The site on 7,8-dihydroneopterin aldolase from Bacteroidales posed a problem of mixed chemistry. Its helical face placed small hydrophobic patches among acidic and basic side chains, while a nearby strand offered exposed backbone. A binder had to cover the nonpolar surface without stranding polar groups that would otherwise be paired with water.

The binder here was a nanobody. All structures and outcomes were computed, with each verdict resting on a predicted interface and not on an experiment.

Target sequence: MTTTIEINRLRLYAFHGVLPREREVGNEFEVTLHLECDMTEAMTCDRLDGTVSYADVIELVKAEMAVPSQLLEHVAWRIKSAVERDLPKVTGGYIKVAKLRPPVTAQLESAAVTLKWNNNG

Starting nanobody: EVQLVESGGGLVQAGGSLRLSCAASGFTFSSHWMGWYRQAPGKQRVVVASITTKGRTNYPDSVKGRFTISRDNAKNTVYLQMNSLKPEDTAVYYCAKDADEDGVWRPHWGQGTQVTVSS

Computed backbone of the complex, before any changes:
Amino acid sequence: MTTTIEINRLRLYAFHGVLPREREVGNEFEVTLHLECDMTEAMTCDRLDGTVSYADVIELVKAEMAVPSQLLEHVAWRIKSAVERDLPKVTGGYIKVAKLRPPVTAQLESAAVTLKWNNNG
Amino acid sequence: EVQLVESGGGLVQAGGSLRLSCAASGFTFSSHWMGWYRQAPGKQRVVVASITTKGRTNYPDSVKGRFTISRDNAKNTVYLQMNSLKPEDTAVYYCAKDADEDGVWRPHWGQGTQVTVSS
């Protein structure tokens, strides 16, 4: 049995980007995570030790977003790596990192990268 | 009003150690993510340690194993123990807390303390 932990459109200011002025001035970002977890023990025994907390996920994302990267793909990968390291009950999911109103010559609300994975093993 | 006051900076030789302290006031300290950032001349301000409300820590590879963040919720104080210091660790070090401005998370920094590591 699996459950999904959802963090939808967590809003953060961060300094990811290829352009030097993006890394100096920063941008607003939205991060969405849907994490699949095997929480059979937590569900059957009502124990906090067996669960993944959305508060823990949020603090993990904040920590990774605080470190600037050039590519959004790399940011998403770093977040996934941190989830695998710190939240081993997570078996898969997706992470979307969106840069709001990116510094381009087009009118758009955001540019985003989505990383999907499944650690079936 | 929110105040973050850093102390403990100074001049130290390479290989040495320093312990930074940050006295916090004006908010519920135990309910906030805390961190340390540094900024070398001409460089952007970057995180070097963070600690969650539950005490979980995070470090970039450049300082992992050498720096340790800790918090004392009874004293509203966050610490940074810096060991095996290198000349490239020379920077102004800033205490940080999480903040929410119009629903957007961002770090809030103190005034900073200078750390200088001589070779």
């Amino acid at each position: 049995m699996t459950t999904t932990i959802e963090i939808n459109r967590l809003r953060l200011y961060a300094f990811h980007g290829v352009l030097p002025r993006e890394r100096e001035v920063g941008n607003e970002f939205e991060v969405t995570l849907h994490l699949e977890c095997d929480m059979t023990e937590a569900m059957t025994c009502d124990r906090l030790d067996g669960t993944v907390s959305y508060a823990d996920v949020i603090e993990l994302v904040k920590a990774e977003m605080a470190v600037p990267s050039q590519l959004l793909e790399h940011v998403a990968w770093r977040i996934k790596s941190a989830v695998e390291r710190d939240l081993p009950k997570v078996t898969g999911g997706y992470i979307k990192v969106a840069k709001l109103r990116p510094p381009v010559t087009a009118q758009l609300e955001s540019a985003a990268v989505t990383l999907k994975w499944n650690n079936n093993g | 009003e929110v105040q973050l006051v850093e102390s403990g900076g100074g001049l130290v030789q390479a290989g040495g150690s320093l312990r930074l302290s940050c006295a916090a006031s004006g908010f519920t300290f135990s309910s906030h993510w805390m961190g340390w950032y540094r900024q070398a001349p001409g460089k952007q301000r970057v995180v070097v340690a963070s600690i969650t409300t539950k005490g979980r820590t995070n470090y970039p590879d450049s300082v992992k194993g050498r720096f340790t963040i800790s918090r004392d919720n009874a004293k509203n104080t966050v610490y940074l123990q810096m060991n095996s210091l290198k000349p490239e660790d020379t920077a102004v070090y800033y205490c940080a807390k999480d903040a929410d401005e119009d629903g957007v998370w961002r770090p809030h920094w103190g005034q900073g303390t200078q750390v200088t590591v001589s070779s």

Numbering ran sequentially along each chain, not by an antibody scheme. In the starting model, the binder's CDR2 lay on the helical face, with T52 and T53 against target E59 and binder K54 in a salt bridge with target D56. In CDR3, binder W105 made backbone-to-backbone hydrogen bonds with target R11 and Y13 and rested against target L12 and K62.

## Mutant 1

T52Y+V104W+W105V was predicted to bind worse than the starting design. Binder V104 had fitted against target R11, L12, Y13 and E28, so swapping it with its neighbor may have crowded that spot while withdrawing the indole from target L12 and K62. The tyrosine also added bulk beside target E59. No reliable pose emerged to test these ideas.

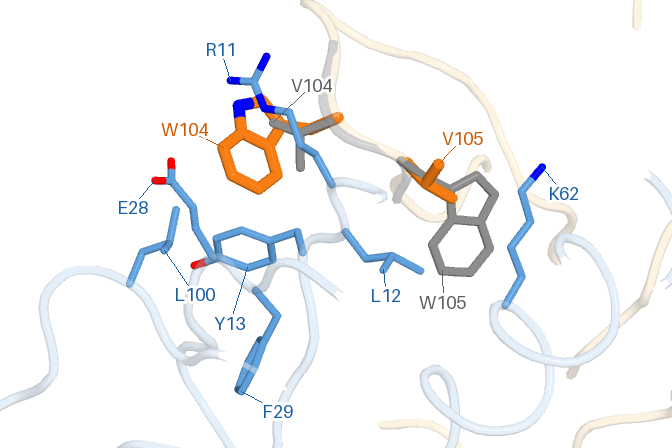
V104W+W105V near target R11, L12, Y13, E28 and K62, with old side chains in gray, new ones in orange and target residues in blue. Here and below, any dashes link polar atoms that lie close in one sampled model; only those that persist from model to model count as bonds in the text.

## Mutant 2

The calculation strongly disfavored R56Y+D98E+V104I. In CDR3, D98 had formed a salt bridge with target K62 and V104 had sat on the strand, while CDR2 R56 had only grazed target D56 and D86. Both CDR3 mutations kept their chemistry but added a carbon, which might have spoiled a close fit. The complex was too uncertain to single one out.

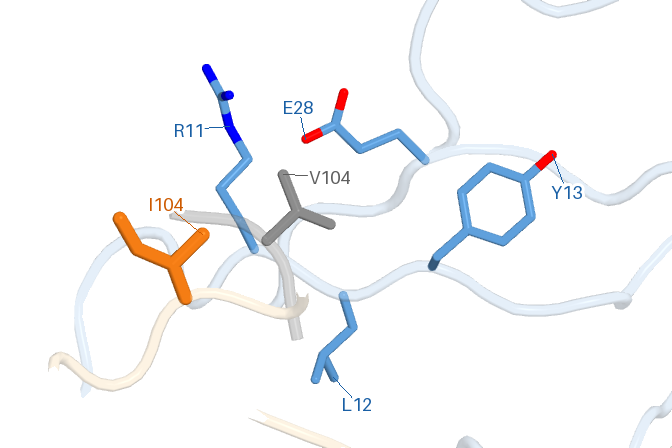
V104I beside target R11, L12, Y13 and E28.

## Mutant 3

H32N+R56Y+N58V was a better predicted binder and became the running best. Where arginine had hardly engaged, binder Y56 lay against target L60, A63, E64, A82, R85 and D86, hydrogen bonding to E64 and R85. Binder V58 gave up the asparagine's hydrogen bond to target E64 but covered target A63, E64 and V67. Binder S50 gained a hydrogen bond to the target A63 backbone, and binder P60 reached target V67. N32 in CDR1 merely brushed target E59.

A ring with a polar tip and a compact hydrophobe plausibly suited this partly nonpolar patch. No mutation was isolated, however, and R56Y had also been part of mutant 2.

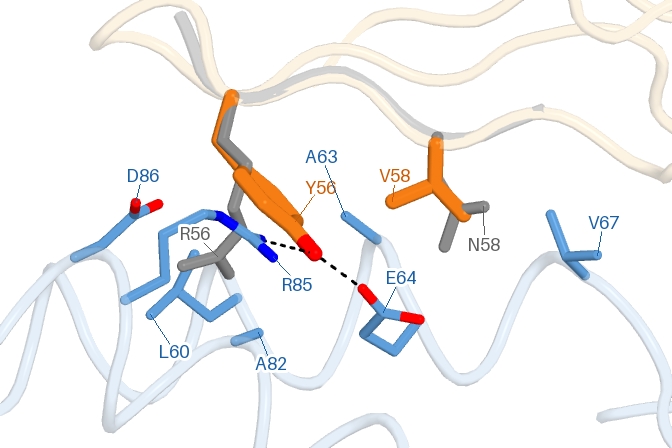
R56Y+N58V among target L60, A63, E64, V67 and R85, with the old binder laid onto the new pose.

## Mutant 4

T52A+T53S+A99T was expected to reduce affinity sharply. Both CDR2 threonines had leaned on target E59, with T53 hydrogen bonding through its backbone and side chain, whereas A99 in CDR3 had no stable contact. Trimming both threonines could have loosened the hold on the glutamate, although the mutant could not be placed with confidence.

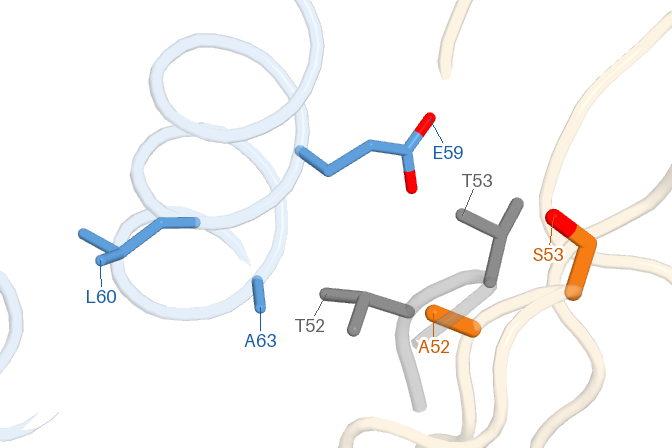
T52A+T53S beside target E59, L60 and A63.

## Mutant 5

Y56H+V58I+G103K was a far poorer predicted binder. Histidine lacked the reach that had let binder Y56 hydrogen bond to target E64 and R85, and isoleucine needed more room near target A63 and V67. Lysine put a positive charge where CDR3 G103 had skimmed target R11. Without a dependable pose, all remained possible causes.

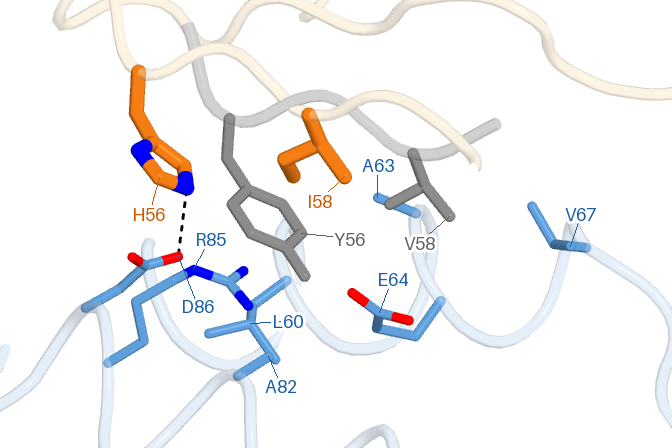
Y56H+V58I near target L60, A63, E64, V67 and R85.

## Mutant 6

Predicted binding was much worse with T53N+Y56R+V58H. It replaced the binder's hydroxyl at target E59, its ring at target L60 and E64, and its valine at target V67. No trustworthy arrangement resulted, perhaps because so much of the CDR2 contact surface changed at once.

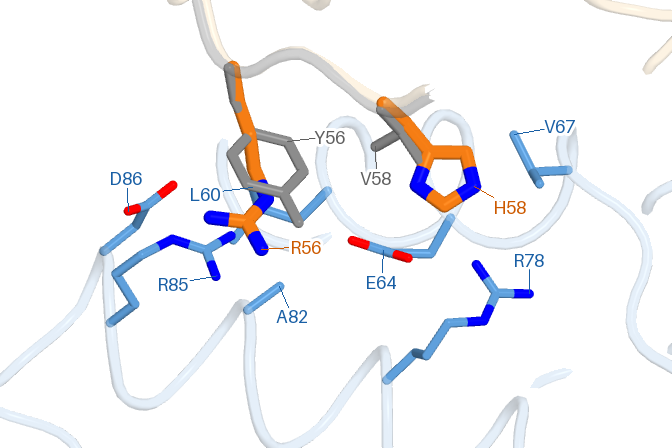
Y56R+V58H laid onto the earlier design's pose, near target L60, E64, V67, R78 and R85.

## Mutant 7

T52N+G103Q+W105F was heavily disfavored by the calculation. Phenylalanine could in principle keep binder W105's backbone pairing, but offered less surface to target L12 and K62. Losing glycine may have restricted CDR3 near target R11, and asparagine altered the side chain facing target E59. The new contacts could not be established.

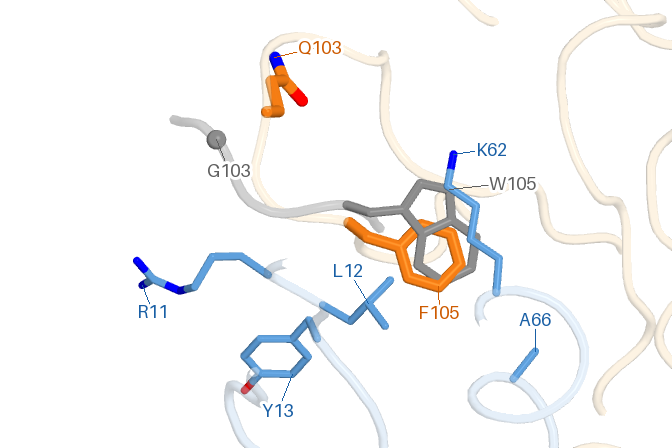
W105F+G103Q near target R11, L12, Y13 and K62.

## Mutant 8

T52A+T53S was predicted to diminish binding greatly. Binder A52 only grazed target E59 and A63, and binder S53 kept the backbone hydrogen bond to E59 but lost the side-chain one. Farther away, binder Y56 slipped off target L60 and A63, and binder V104 off target Y13. The pair was thus costly in this background even without A99T, apparently by unsettling the wider interface.

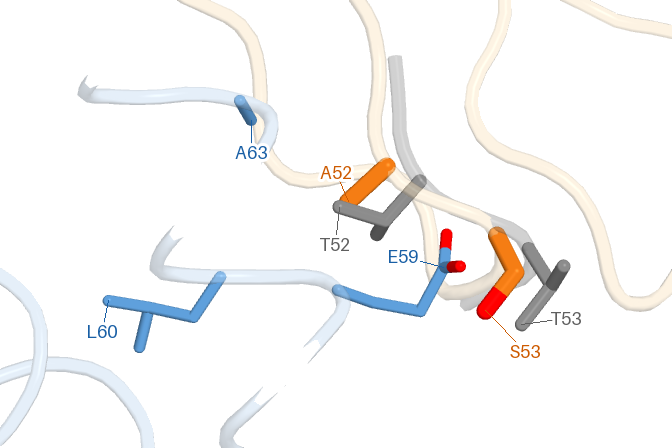
T52A+T53S facing target E59, L60 and A63.

## Mutant 9

S31D+Y56R+V58N was a poorer predicted binder. The restored binder R56 formed a salt bridge with target D86 but abandoned the tyrosine's other contacts, and binder N58 touched only target A63. CDR1 D31 made no lasting contact. Binder Q44, S50 and P60 also lost their respective contacts with target E24, A63 and V67. A salt bridge seemed a poor exchange for broad packing.

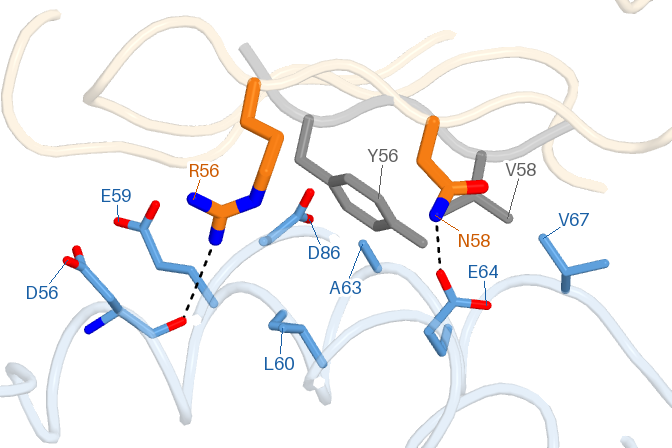
Y56R+V58N near target L60, A63, E64, V67 and D86.

## Mutant 10

S31D+T53S+D98G was expected to enhance affinity, and all three mutations entered the running best. Binder S53 retained backbone and side-chain hydrogen bonds to target E59, which binder D31 only skimmed, as the serine before it had. Binder G98 lost the salt bridge to target K62, while binder W33 gained contact with target A66. Glycine may have let the loops settle differently, but the contacts did not clearly explain the gain.

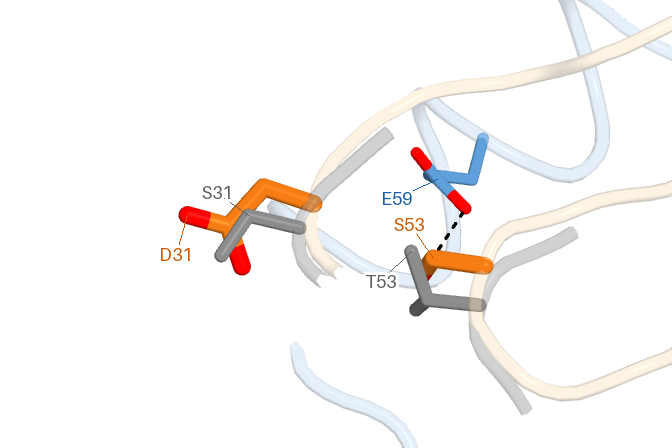
T53S+S31D beside target E59.

## Mutant 11

S53E+Y56W+R106E was predicted to bind far worse. Glutamate replaced a hydrogen-bond donor next to target E59, inviting repulsion. Tryptophan was bulkier than binder Y56 and lacked its hydroxyl, and CDR3 lost the arginine that had rested on target Y13. These were inferences only, since the binding geometry was unresolved.

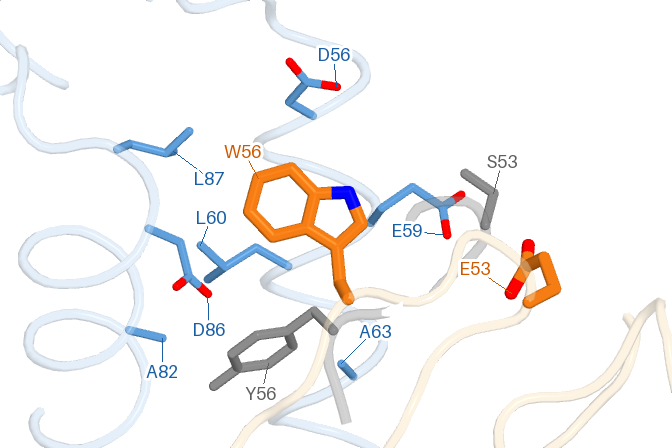
Y56W+S53E near target D56, E59, L60, A82 and D86.

## Mutant 12

The calculation favored T52A+A99T, which was carried into the running best. Binder A52 still touched target E59, and binder T99, like the alanine, had no steady partner. Binder S53 gained packing against target E59, while binder Y56 lost its hydrogen bond to target R85. These small shifts offered no clear explanation.

The useful comparison was mutant 4, which had the same residues at binder positions 52, 53 and 99. This design differed from it only by S31D+D98G, so the background evidently changed what those positions could tolerate.

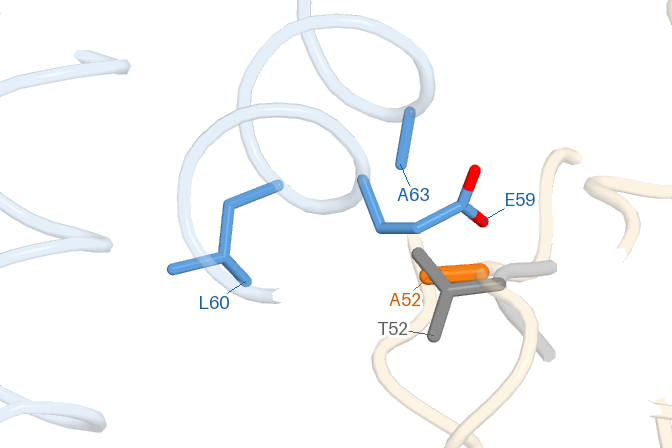
T52A next to target E59, L60 and A63.

## Mutant 13

S53N+R106E was expected to reduce affinity substantially. Asparagine may have been unable to reproduce binder S53's hydrogen-bond geometry at target E59. Glutamate shortened the side chain that had covered target Y13 and reversed its charge. No credible pose was available to separate these effects.

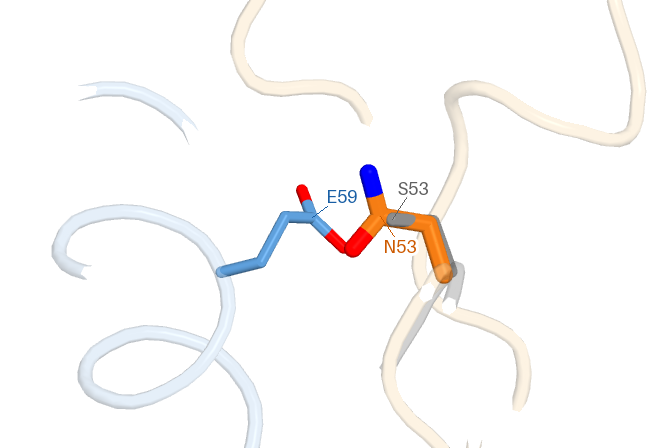
S53N beside target E59, with the mutant laid onto the earlier design's pose.

## Mutant 14

Y56R+V58Q made a much poorer predicted binder. Binder R56 traded the tyrosine's broad contact for a salt bridge with target D86, and binder Q58 kept target A63 but lost E64 and V67. The pose shifted: binder W33 left target A63 and A66, Q44 moved from target E24 to R23, and binder V47 and W109 met target A66 and F15, respectively. This suggested that tyrosine and valine together had helped seat the nanobody.

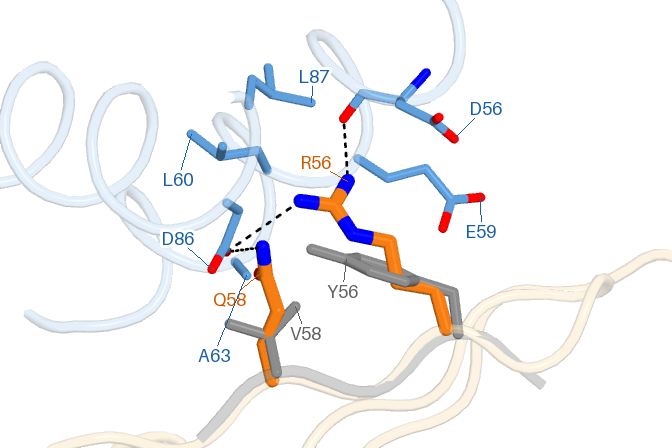
Y56R+V58Q near target L60, A63 and D86, with the old binder laid onto the new pose.

## Mutant 15

S53D+D102G+R106T was strongly disfavored by the calculation. Aspartate put a carboxylate where binder S53 had hydrogen bonded to target E59, a likely mismatch. In CDR3, D102 had only brushed target R11, while threonine offered less reach than R106 toward target Y13. The modelled placement was too doubtful to confirm any cause.

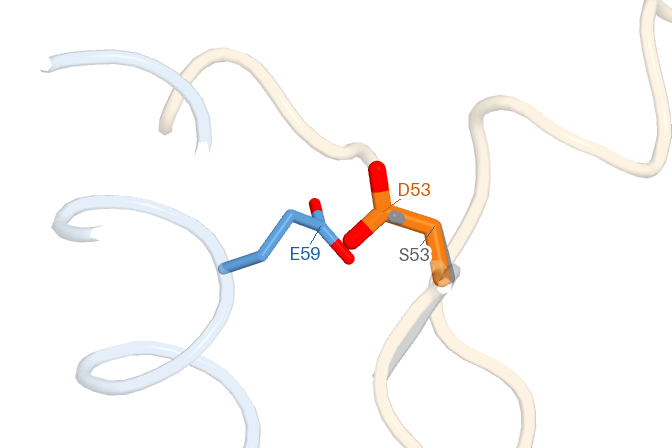
S53D laid onto the earlier design's pose beside target E59.

## Mutant 16

A52T+S53T+Y56R was predicted to diminish binding markedly. Both restored threonines touched target E59, but binder T53 hydrogen bonded only through its backbone. Binder R56 reached target L60 and paired with D86, yet sat close to the positive target R85. Binder S50 also lost its bond to target A63. Repulsion and lost aromatic packing probably contributed.

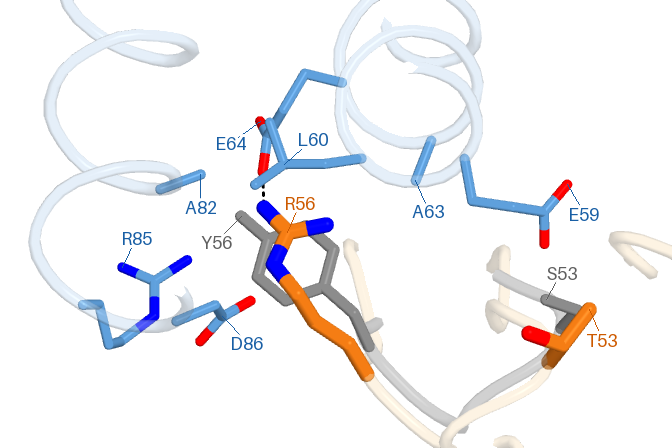
Y56R+S53T near target E59, L60, E64, R85 and D86.

## Mutant 17

With Y59T+G103Y+W105M, the nanobody was predicted to bind much worse. Binder Y59 in CDR2 and G103 had made only glancing contact with target V67 and R11, respectively. Flexible methionine may have been a weak substitute for the indole at target L12 and K62, or tyrosine may have strained the loop. The pose remained undetermined.

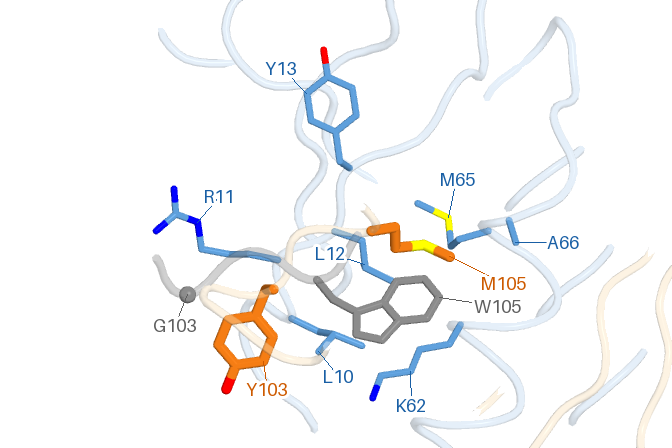
W105M+G103Y laid onto the earlier design's pose near target R11, L12, Y13 and K62.

## Mutant 18

S53I+V58N was expected to reduce affinity greatly. Binder I53 still touched target E59 but made no hydrogen bonds to it. Binder N58 kept contact with target A63 and V67 and added hydrogen bonds to E64 and the A63 backbone. Meanwhile, binder S50 and W33 lost their contacts with target A63, and binder Y56 its packing on target E64. The new polar bonds apparently did not repay those losses.

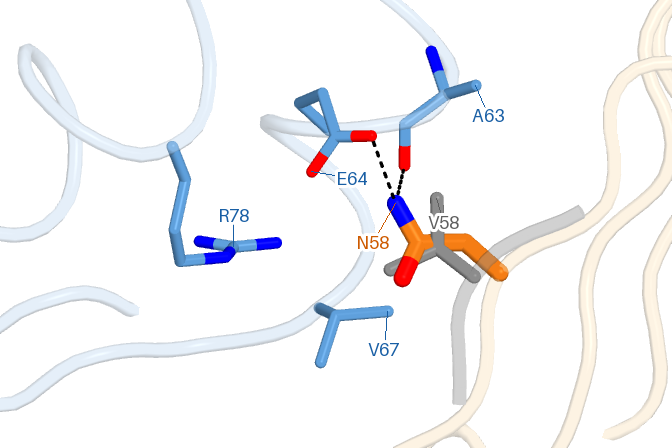
V58N beside target A63, E64, V67 and R78.

## What the predictions favored

The overall best was mutant 12, carrying S31D+H32N+T52A+T53S+R56Y+N58V+D98G+A99T. It was predicted to bind far better than the start, with a confidently modelled interface.

Final nanobody: EVQLVESGGGLVQAGGSLRLSCAASGFTFSDNWMGWYRQAPGKQRVVVASIASKGYTVYPDSVKGRFTISRDNAKNTVYLQMNSLKPEDTAVYYCAKGTDEDGVWRPHWGQGTQVTVSS

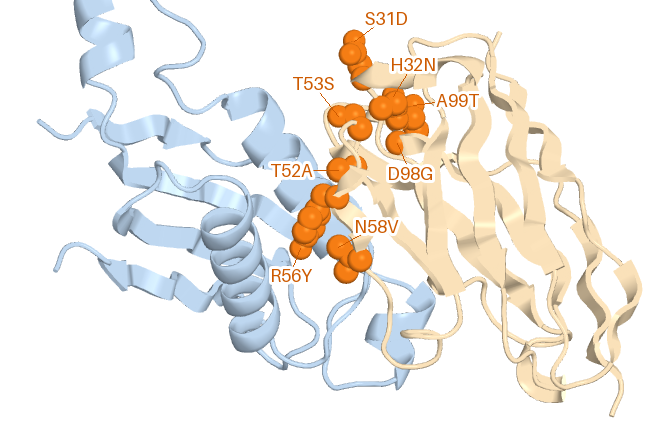
The whole final complex, with the target in pale blue, the binder in pale orange and side chains that differ from the start as orange spheres.

On the helical face, the predictions favored tyrosine at binder position 56, covering target L60, A63, A82 and R85 while hydrogen bonding to E64, together with a compact valine at 58 over target A63 and V67. They favored a small hydroxyl side chain at binder 53 for target E59. Binder W33, S50 and the K54 salt bridge supported this patch but were never varied. Along the strand, the best design kept binder V104, W105 and R106, combining backbone pairing with a large aromatic side chain.

Mutants were disfavored when they returned arginine to binder 56, put polar residues at 58, placed acidic or larger residues at 53, or altered positions 103 to 106. Alanine at binder 52 depended on its background, and the salt bridge to target K62 was dispensable. Because every mutant combined mutations, these preferences applied most firmly to the combinations tried.